Researcher: A loop glutamate set among lysines marks this site on the bacterial 5-methylcytosine-specific restriction enzyme B, or possibly one domain of it. The binder is a nanobody, numbered sequentially rather than by an antibody scheme.

Target sequence: MKLEELSEILKDKYQNAPKNERVVNIHIFGIEYGEIIKKNNYKVSQIIKLAEMKKSYTVELSKGIKLSQFAKLKSSTR

Starting nanobody: DVQLQASGGGSVQAGGSLRLSCVASQNLDDDYQVGWYRQVPGSQRERVALIVDGQPYYAGSVEGRFTISRDNAKNSIYLQMNNLKPEDSAVYYCRAMDDDDYWGQGTQVTVSS

How do they meet?

Modeller: That glutamate, target E52, forms salt bridges with binder R47 and R95 and a hydrogen bond with Y37. On a neighbouring helix, target K49 pairs with binder D53 and lies against Q33 and V52. Every structure and outcome here comes from a prediction, not from a laboratory measurement.

Researcher: What does D99G do in the binder's CDR3?

Modeller: It comes out plainly behind the starting design in the prediction. D99 hydrogen-bonds to target S56 and the backbone of K55 and S56. Glycine keeps no steady contact, and binder Q33 also loses its bond to the target backbone.

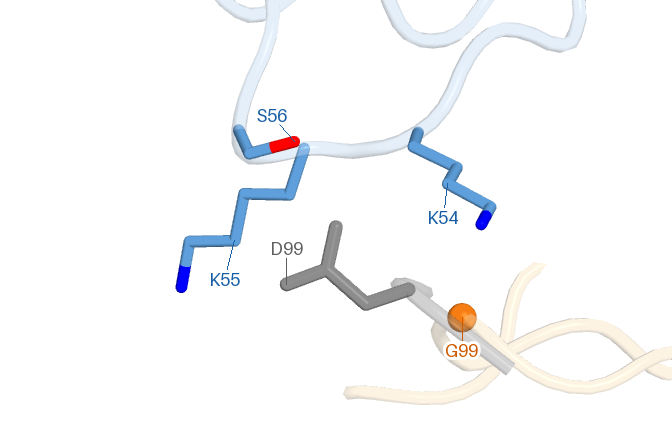
D99G near target K54, K55 and S56, with the old side chain gray, the new one orange and target residues blue. Dashes in these pictures mark polar contacts in a single prediction; the text follows the consensus of the predictions, so the two can differ.

Researcher: And Y57W, in CDR2?

Modeller: That design falls far behind. Y57 rests against target E4 and L50, whereas with tryptophan the complex cannot be placed reliably. The larger ring may not fit there.

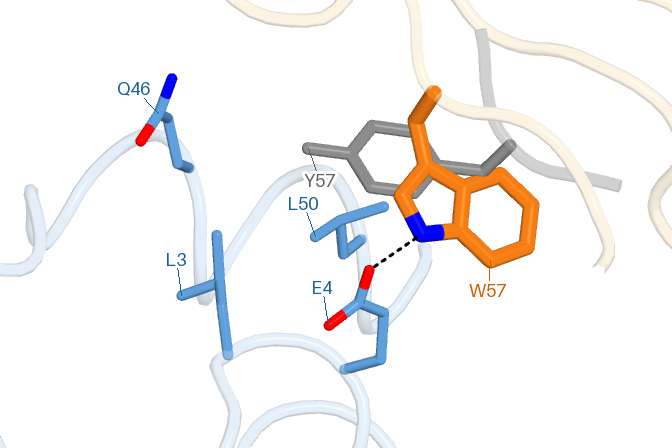
Y57W beside target L3, E4, Q46 and L50.

Researcher: Suppose two aspartates change, with D53N and D99S.

Modeller: The prediction puts this far behind, with no dependable binding mode. The edits remove the charge paired with target K49 and the carboxylate near S56. Either loss could matter.

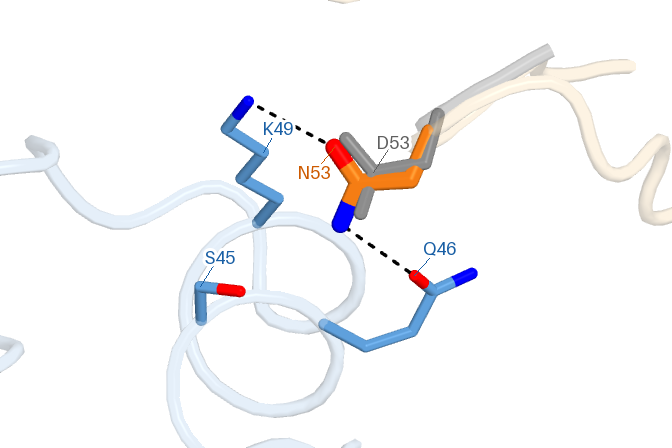
D53N with target S45, Q46 and K49.

Researcher: What about D31K and Q33D in CDR1, plus R95W in CDR3?

Modeller: They come out far behind, and the pose is uncertain. Binder D31 pairs with target K55 and R95 with E52, so reversing one charge and deleting the other plausibly hurts. Q33's contact with target K49 is also at stake.

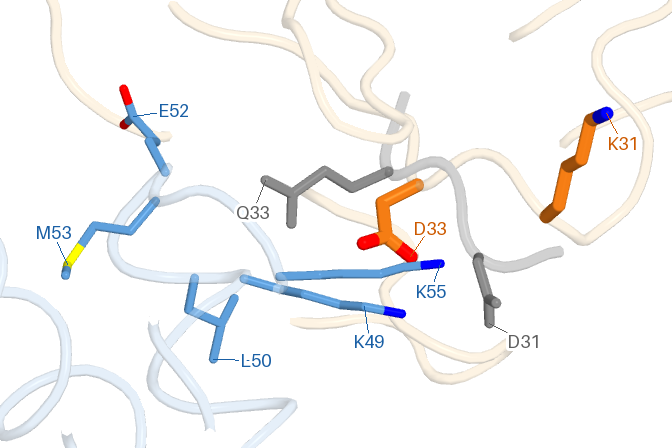
Q33D and D31K among target K49, L50, E52, M53 and K55.

Researcher: How does D53E fare alone?

Modeller: It is about level, so the starting design remains the running best. The longer acid keeps the salt bridge to target K49, adds one to K43, hydrogen-bonds to S45 and touches Q46. The extra contacts bring no clear advantage.

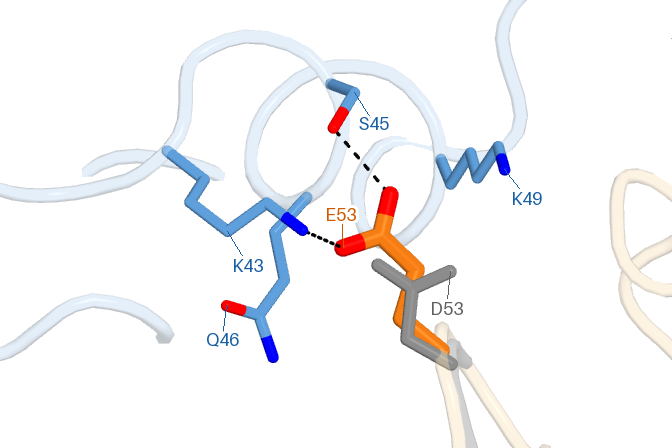
D53E alongside target K43, S45, Q46 and K49.

Researcher: Take Q55K in CDR2 with D98W in CDR3.

Modeller: This pair comes out plainly ahead and becomes the running best. D98 only grazes the target, while W98 lies against S45, I48, K49, K54 and K55 and makes a backbone hydrogen bond with K55. Lysine's long hydrocarbon stem suits an aromatic ring. Binder D31 shifts toward target K49, and D99 takes over the salt bridge to target K55. Binder position 55 has no steady contact either way, so tryptophan is the likelier cause, though it is not isolated.

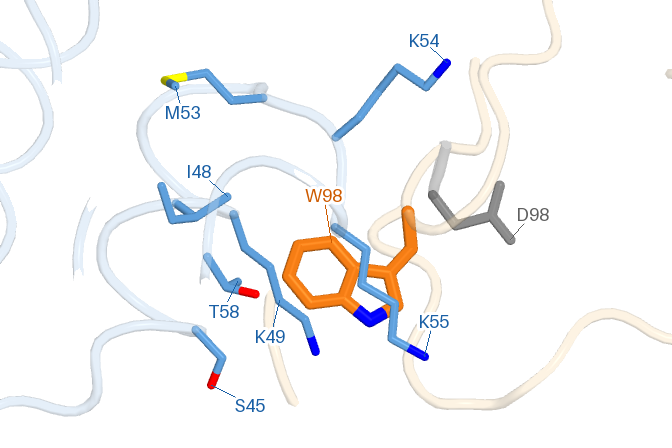
D98W amid target S45, I48, K49, M53, K54, K55 and T58.

Researcher: On that design, what does Q33V do?

Modeller: It moves plainly ahead in the prediction and is carried forward. Valine gives up glutamine's hydrogen bond to the backbone of target K49 but still sits against that residue. Binder D31 gains a salt bridge to K49, and R47 gains one to target E8. A compact nonpolar group may let the neighbours settle better.

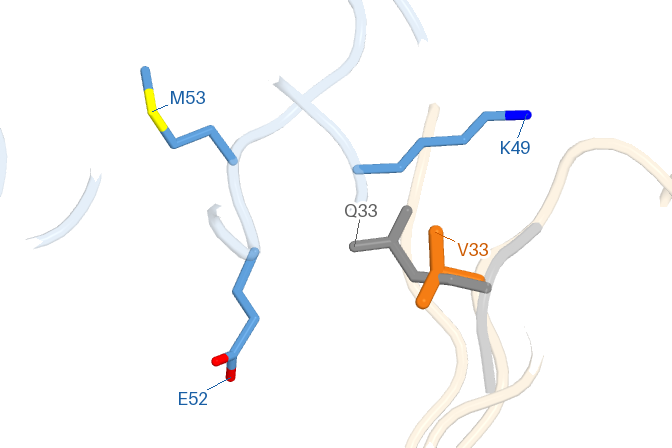
Q33V near target K49, E52 and M53.

Researcher: How about V33I with W98N?

Modeller: The design comes out plainly behind. Isoleucine touches target E52 as well as K49, but asparagine keeps only the backbone bond to target K55, losing the ring's broad contact. Binder D31 also leaves K49 for K55. The lost packing may outweigh what isoleucine adds.

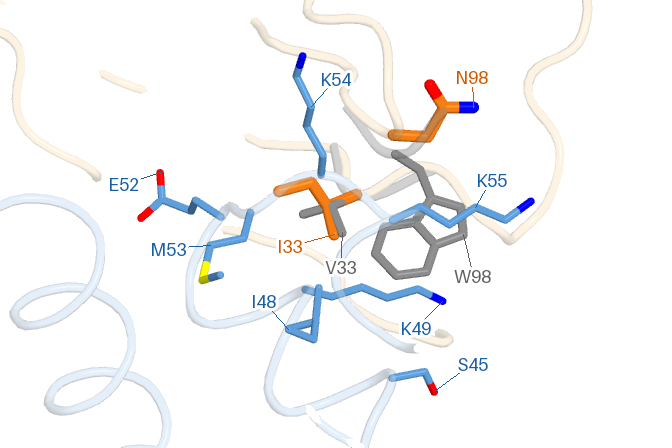
W98N and V33I with target S45, I48, K49, E52, M53, K54 and K55.

Researcher: And M97Y with W98Y, both in CDR3?

Modeller: They roughly tie with the running best, which stays. Y98 still covers target K49, K54 and K55 and hydrogen-bonds to T58, though it misses S45 and I48. Y97 trades methionine's contact with target M53 for a hydrogen bond to the K49 backbone. Gains and losses may cancel.

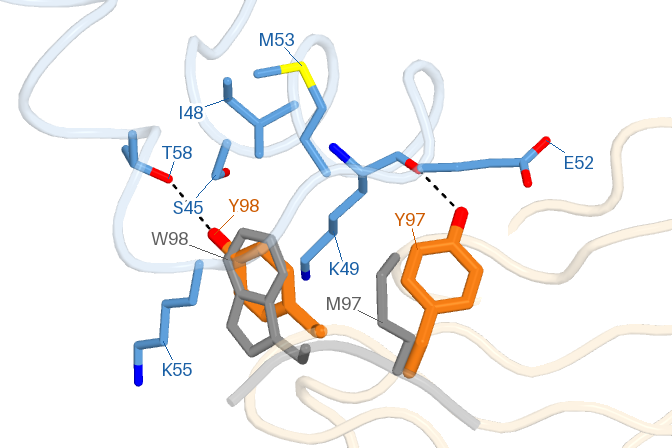
W98Y and M97Y facing target S45, I48, K49, E52, M53, K55 and T58.

Researcher: What if those positions take M97W and W98D?

Modeller: The prediction again shows little difference. D98 holds only target K55, while W97 lies on E52 and hydrogen-bonds to the M53 backbone. Binder D99 regains its backbone bonds to target K55 and S56. These may compensate, so a ring at 98 is not indispensable.

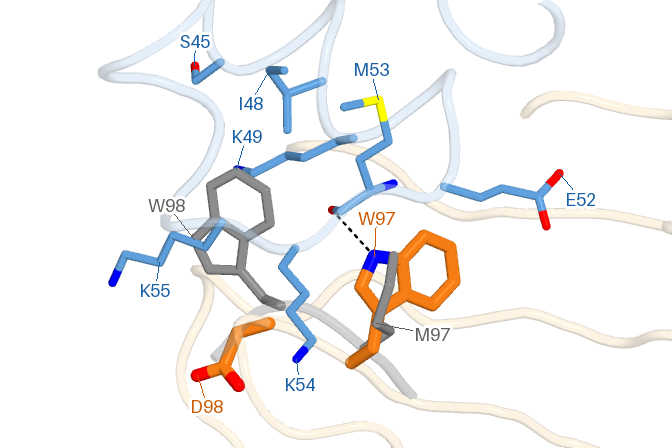
W98D and M97W near target S45, I48, K49, E52, M53, K54 and K55.

Researcher: What comes of M97R, D99L and D101G in the same loop?

Modeller: That design lands far behind, without a trustworthy pose. It removes two acids near target K54 and K55, including the one paired with K55, and replaces methionine with a positive residue. Repulsion from the lysines is a reasonable guess.

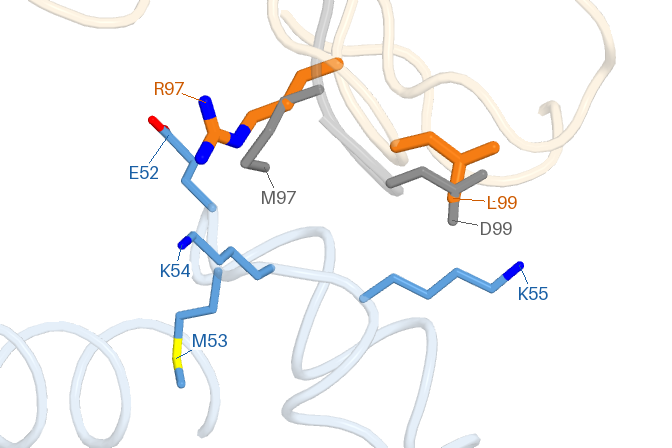
D99L and M97R beside target E52, M53, K54 and K55.

Researcher: Does L50I in the binder's CDR2 matter?

Modeller: It comes out about even and is not kept. The leucine just brushes target E52, and isoleucine just brushes target L50, so neither adds much. Binder R47 loses its bridge to target E8 at no evident cost.

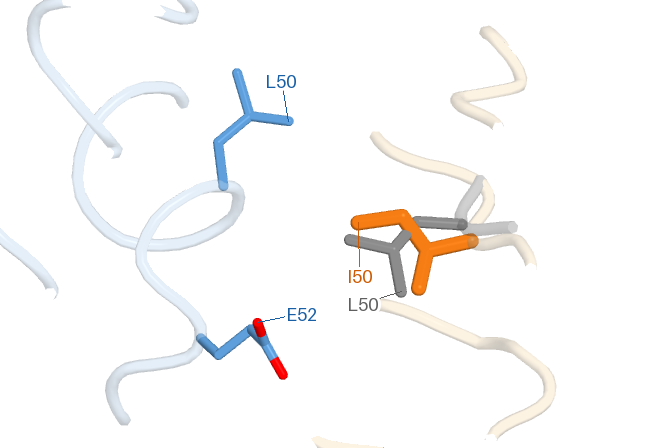
Binder L50I next to target L50 and E52.

Researcher: What happens with Y57A and W98Y?

Modeller: Together they finish plainly behind. Alanine hardly reaches target L50 and loses E4, both of which tyrosine covers. Y98 retains the lysine contacts but not S45, I48 or T58. Since Y98 also appears in a level design, I suspect Y57A, though that design has Y97 too.

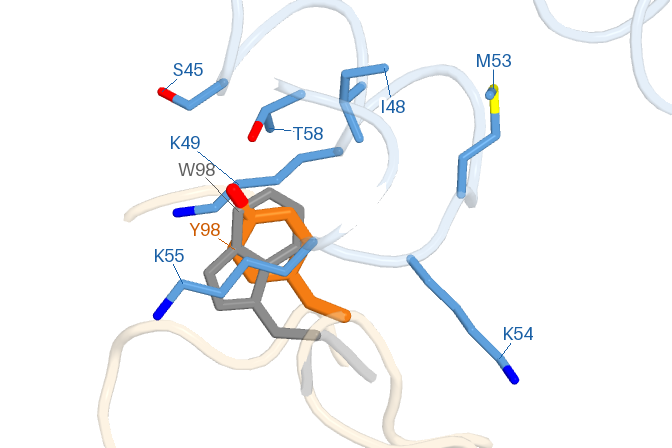
W98Y among target S45, I48, K49, M53, K54, K55 and T58.

Researcher: And V33D by itself?

Modeller: It comes out far behind in the prediction, with no reliable placement. An acid beside target K49 sounds attractive, but valine serves as a packing surface there. Aspartate may be costly to bury, especially with target E52 nearby.

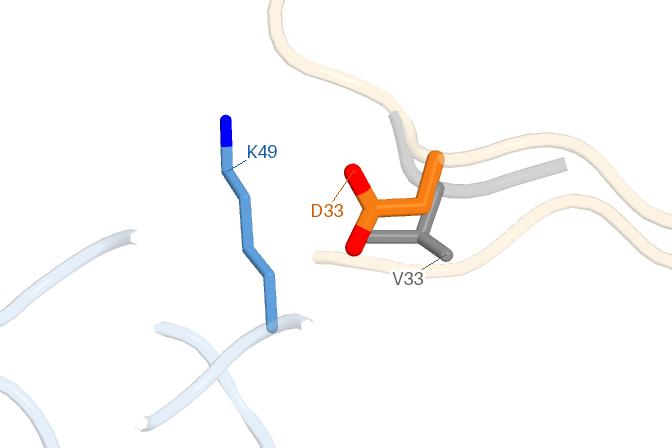
V33D beside target K49.

Researcher: What if V33D comes with V52E and W98A?

Modeller: This is also far behind, and the pose stays unresolved. Binder V52 normally rests on target K49 and L50, so all three edits remove nonpolar surface around K49. V33D alone already causes a large drop, so this says little about the others.

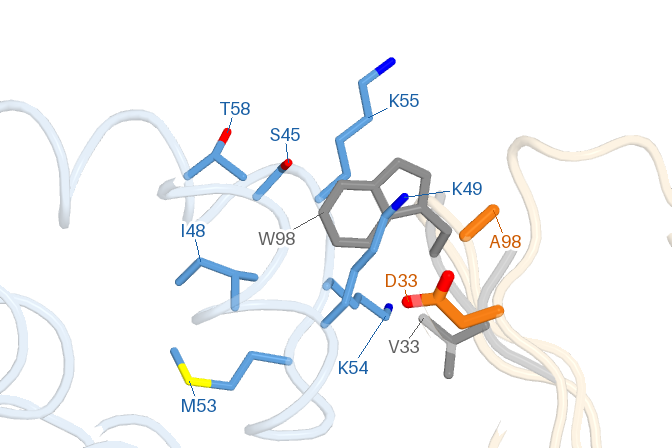
W98A and V33D laid onto the earlier design's pose, with target S45, I48, K49, M53, K54, K55 and T58.

Researcher: How do L50H, M97L and D99S fare together?

Modeller: They come out plainly ahead and become the running best. Histidine settles against target L50 and E52, where leucine makes little contact. L97 keeps target E52 and M53 and adds K54. Serine gives up the salt bridge to target K55, and binder R47 loses its links to E8 and the L50 backbone. Closer packing around E52 may repay those losses, but no single edit can be credited.

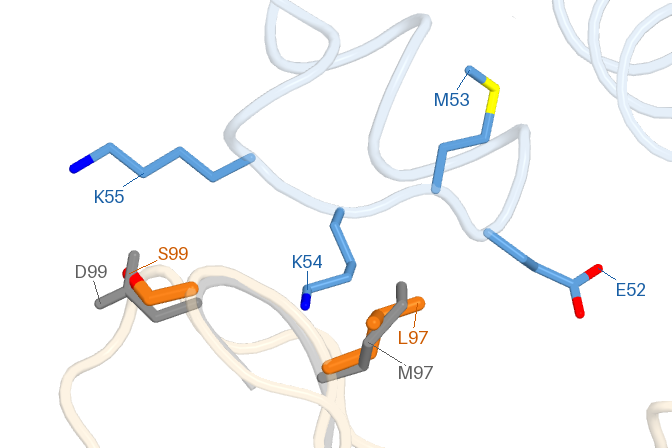
M97L and D99S near target E52, M53, K54 and K55.

Researcher: From there, what about binder K55I and S99Q?

Modeller: The design stays about level and is not adopted. Binder K55 only skims target E4, and isoleucine has no steady partner. Glutamine, like serine, scarcely meets target K54 and K55. Both positions now seem peripheral.

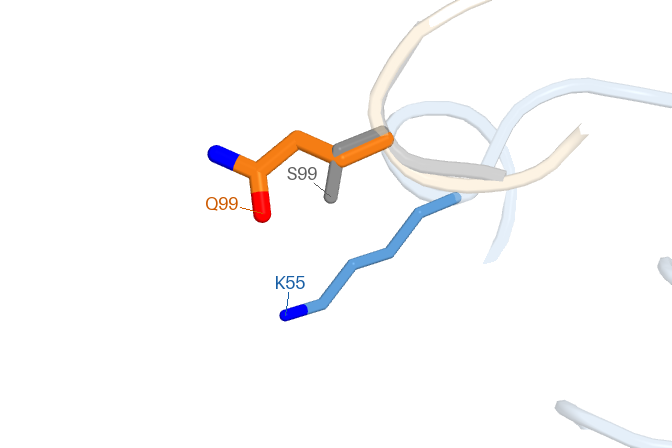
S99Q beside target K55.

Researcher: And D31E, K55R and S99R on the binder?

Modeller: They leave the prediction essentially unchanged. E31 preserves the salt bridge to target K49, though the backbone hydrogen bond goes. R55 finds no steady partner. R99 brings positive charge close to target K55, apparently tolerably at this edge.

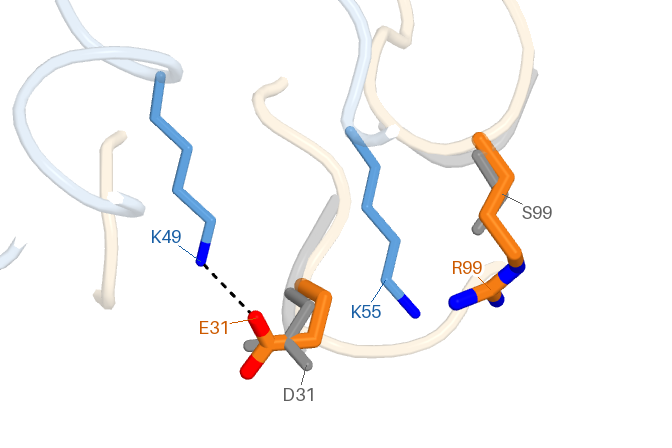
D31E and S99R with target K49 and K55.

Researcher: What do H50L and W98D give?

Modeller: That pair comes out plainly behind. Leucine keeps target E52 but loses target L50, and aspartate retains only the backbone bond to target K55. Binder D31 and R47 gain salt bridges without rescuing it. Both edits shed packing, and there is no W97, which accompanies D98 in the earlier level design.

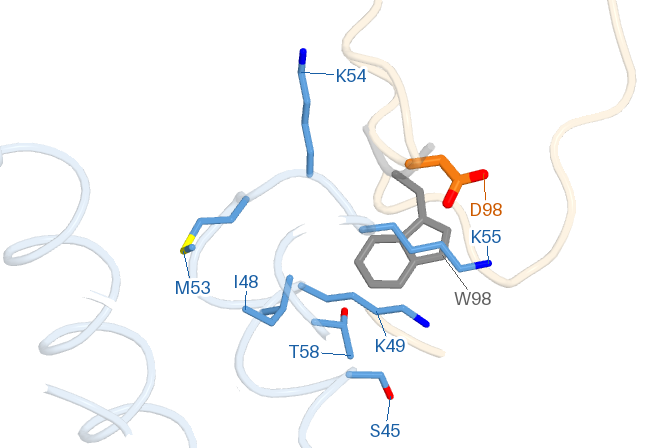
W98D amid target S45, I48, K49, M53, K54, K55 and T58.

Researcher: Which design is best overall?

Modeller: The one carrying Q33V, L50H, Q55K, M97L, D98W and D99S. It comes out far ahead of the start, with a confidently predicted interface.

Final nanobody: DVQLQASGGGSVQAGGSLRLSCVASQNLDDDYVVGWYRQVPGSQRERVAHIVDGKPYYAGSVEGRFTISRDNAKNSIYLQMNNLKPEDSAVYYCRALWSDDYWGQGTQVTVSS

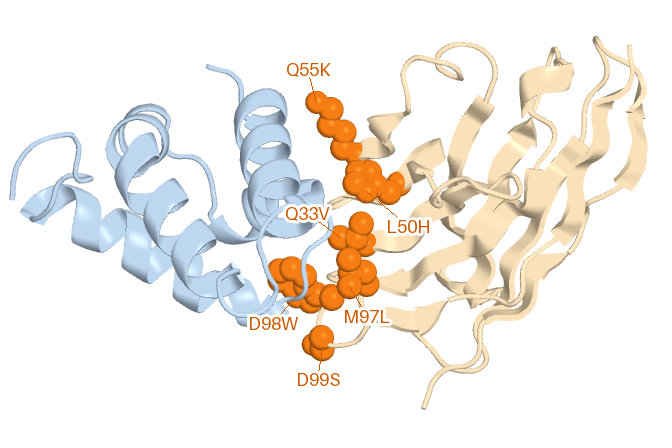
The whole final complex, with the target pale blue, the binder pale orange and side chains that differ from the start as orange spheres.

Researcher: So what does this target want from a binder?

Modeller: The predictions favor surrounding target K49 with acids at binder 31 and 53, either aspartate or glutamate, and nonpolar packing from V33, V52 and W98. W98 also spreads from target S45 and I48 to T58, and replacements draw level only alongside an aromatic residue at 97.

Target E52 takes charge and hydrogen bonding from binder R47, R95 and Y37, with H50 and L97 packed around it. Binder Y57 covers target E4 and L50. Binder positions 55 and 99 tolerate variety in the final design, although glycine at 99 sets the starting design back.

The predictions favor avoiding aspartate at 33 and tryptophan at 57 and, less certainly, trimming Y57 or stripping the charges that pair with target K49 and E52. Extra salt bridges alone do not reliably help, and the favored designs combine paired charges with close packing along the lysine stems.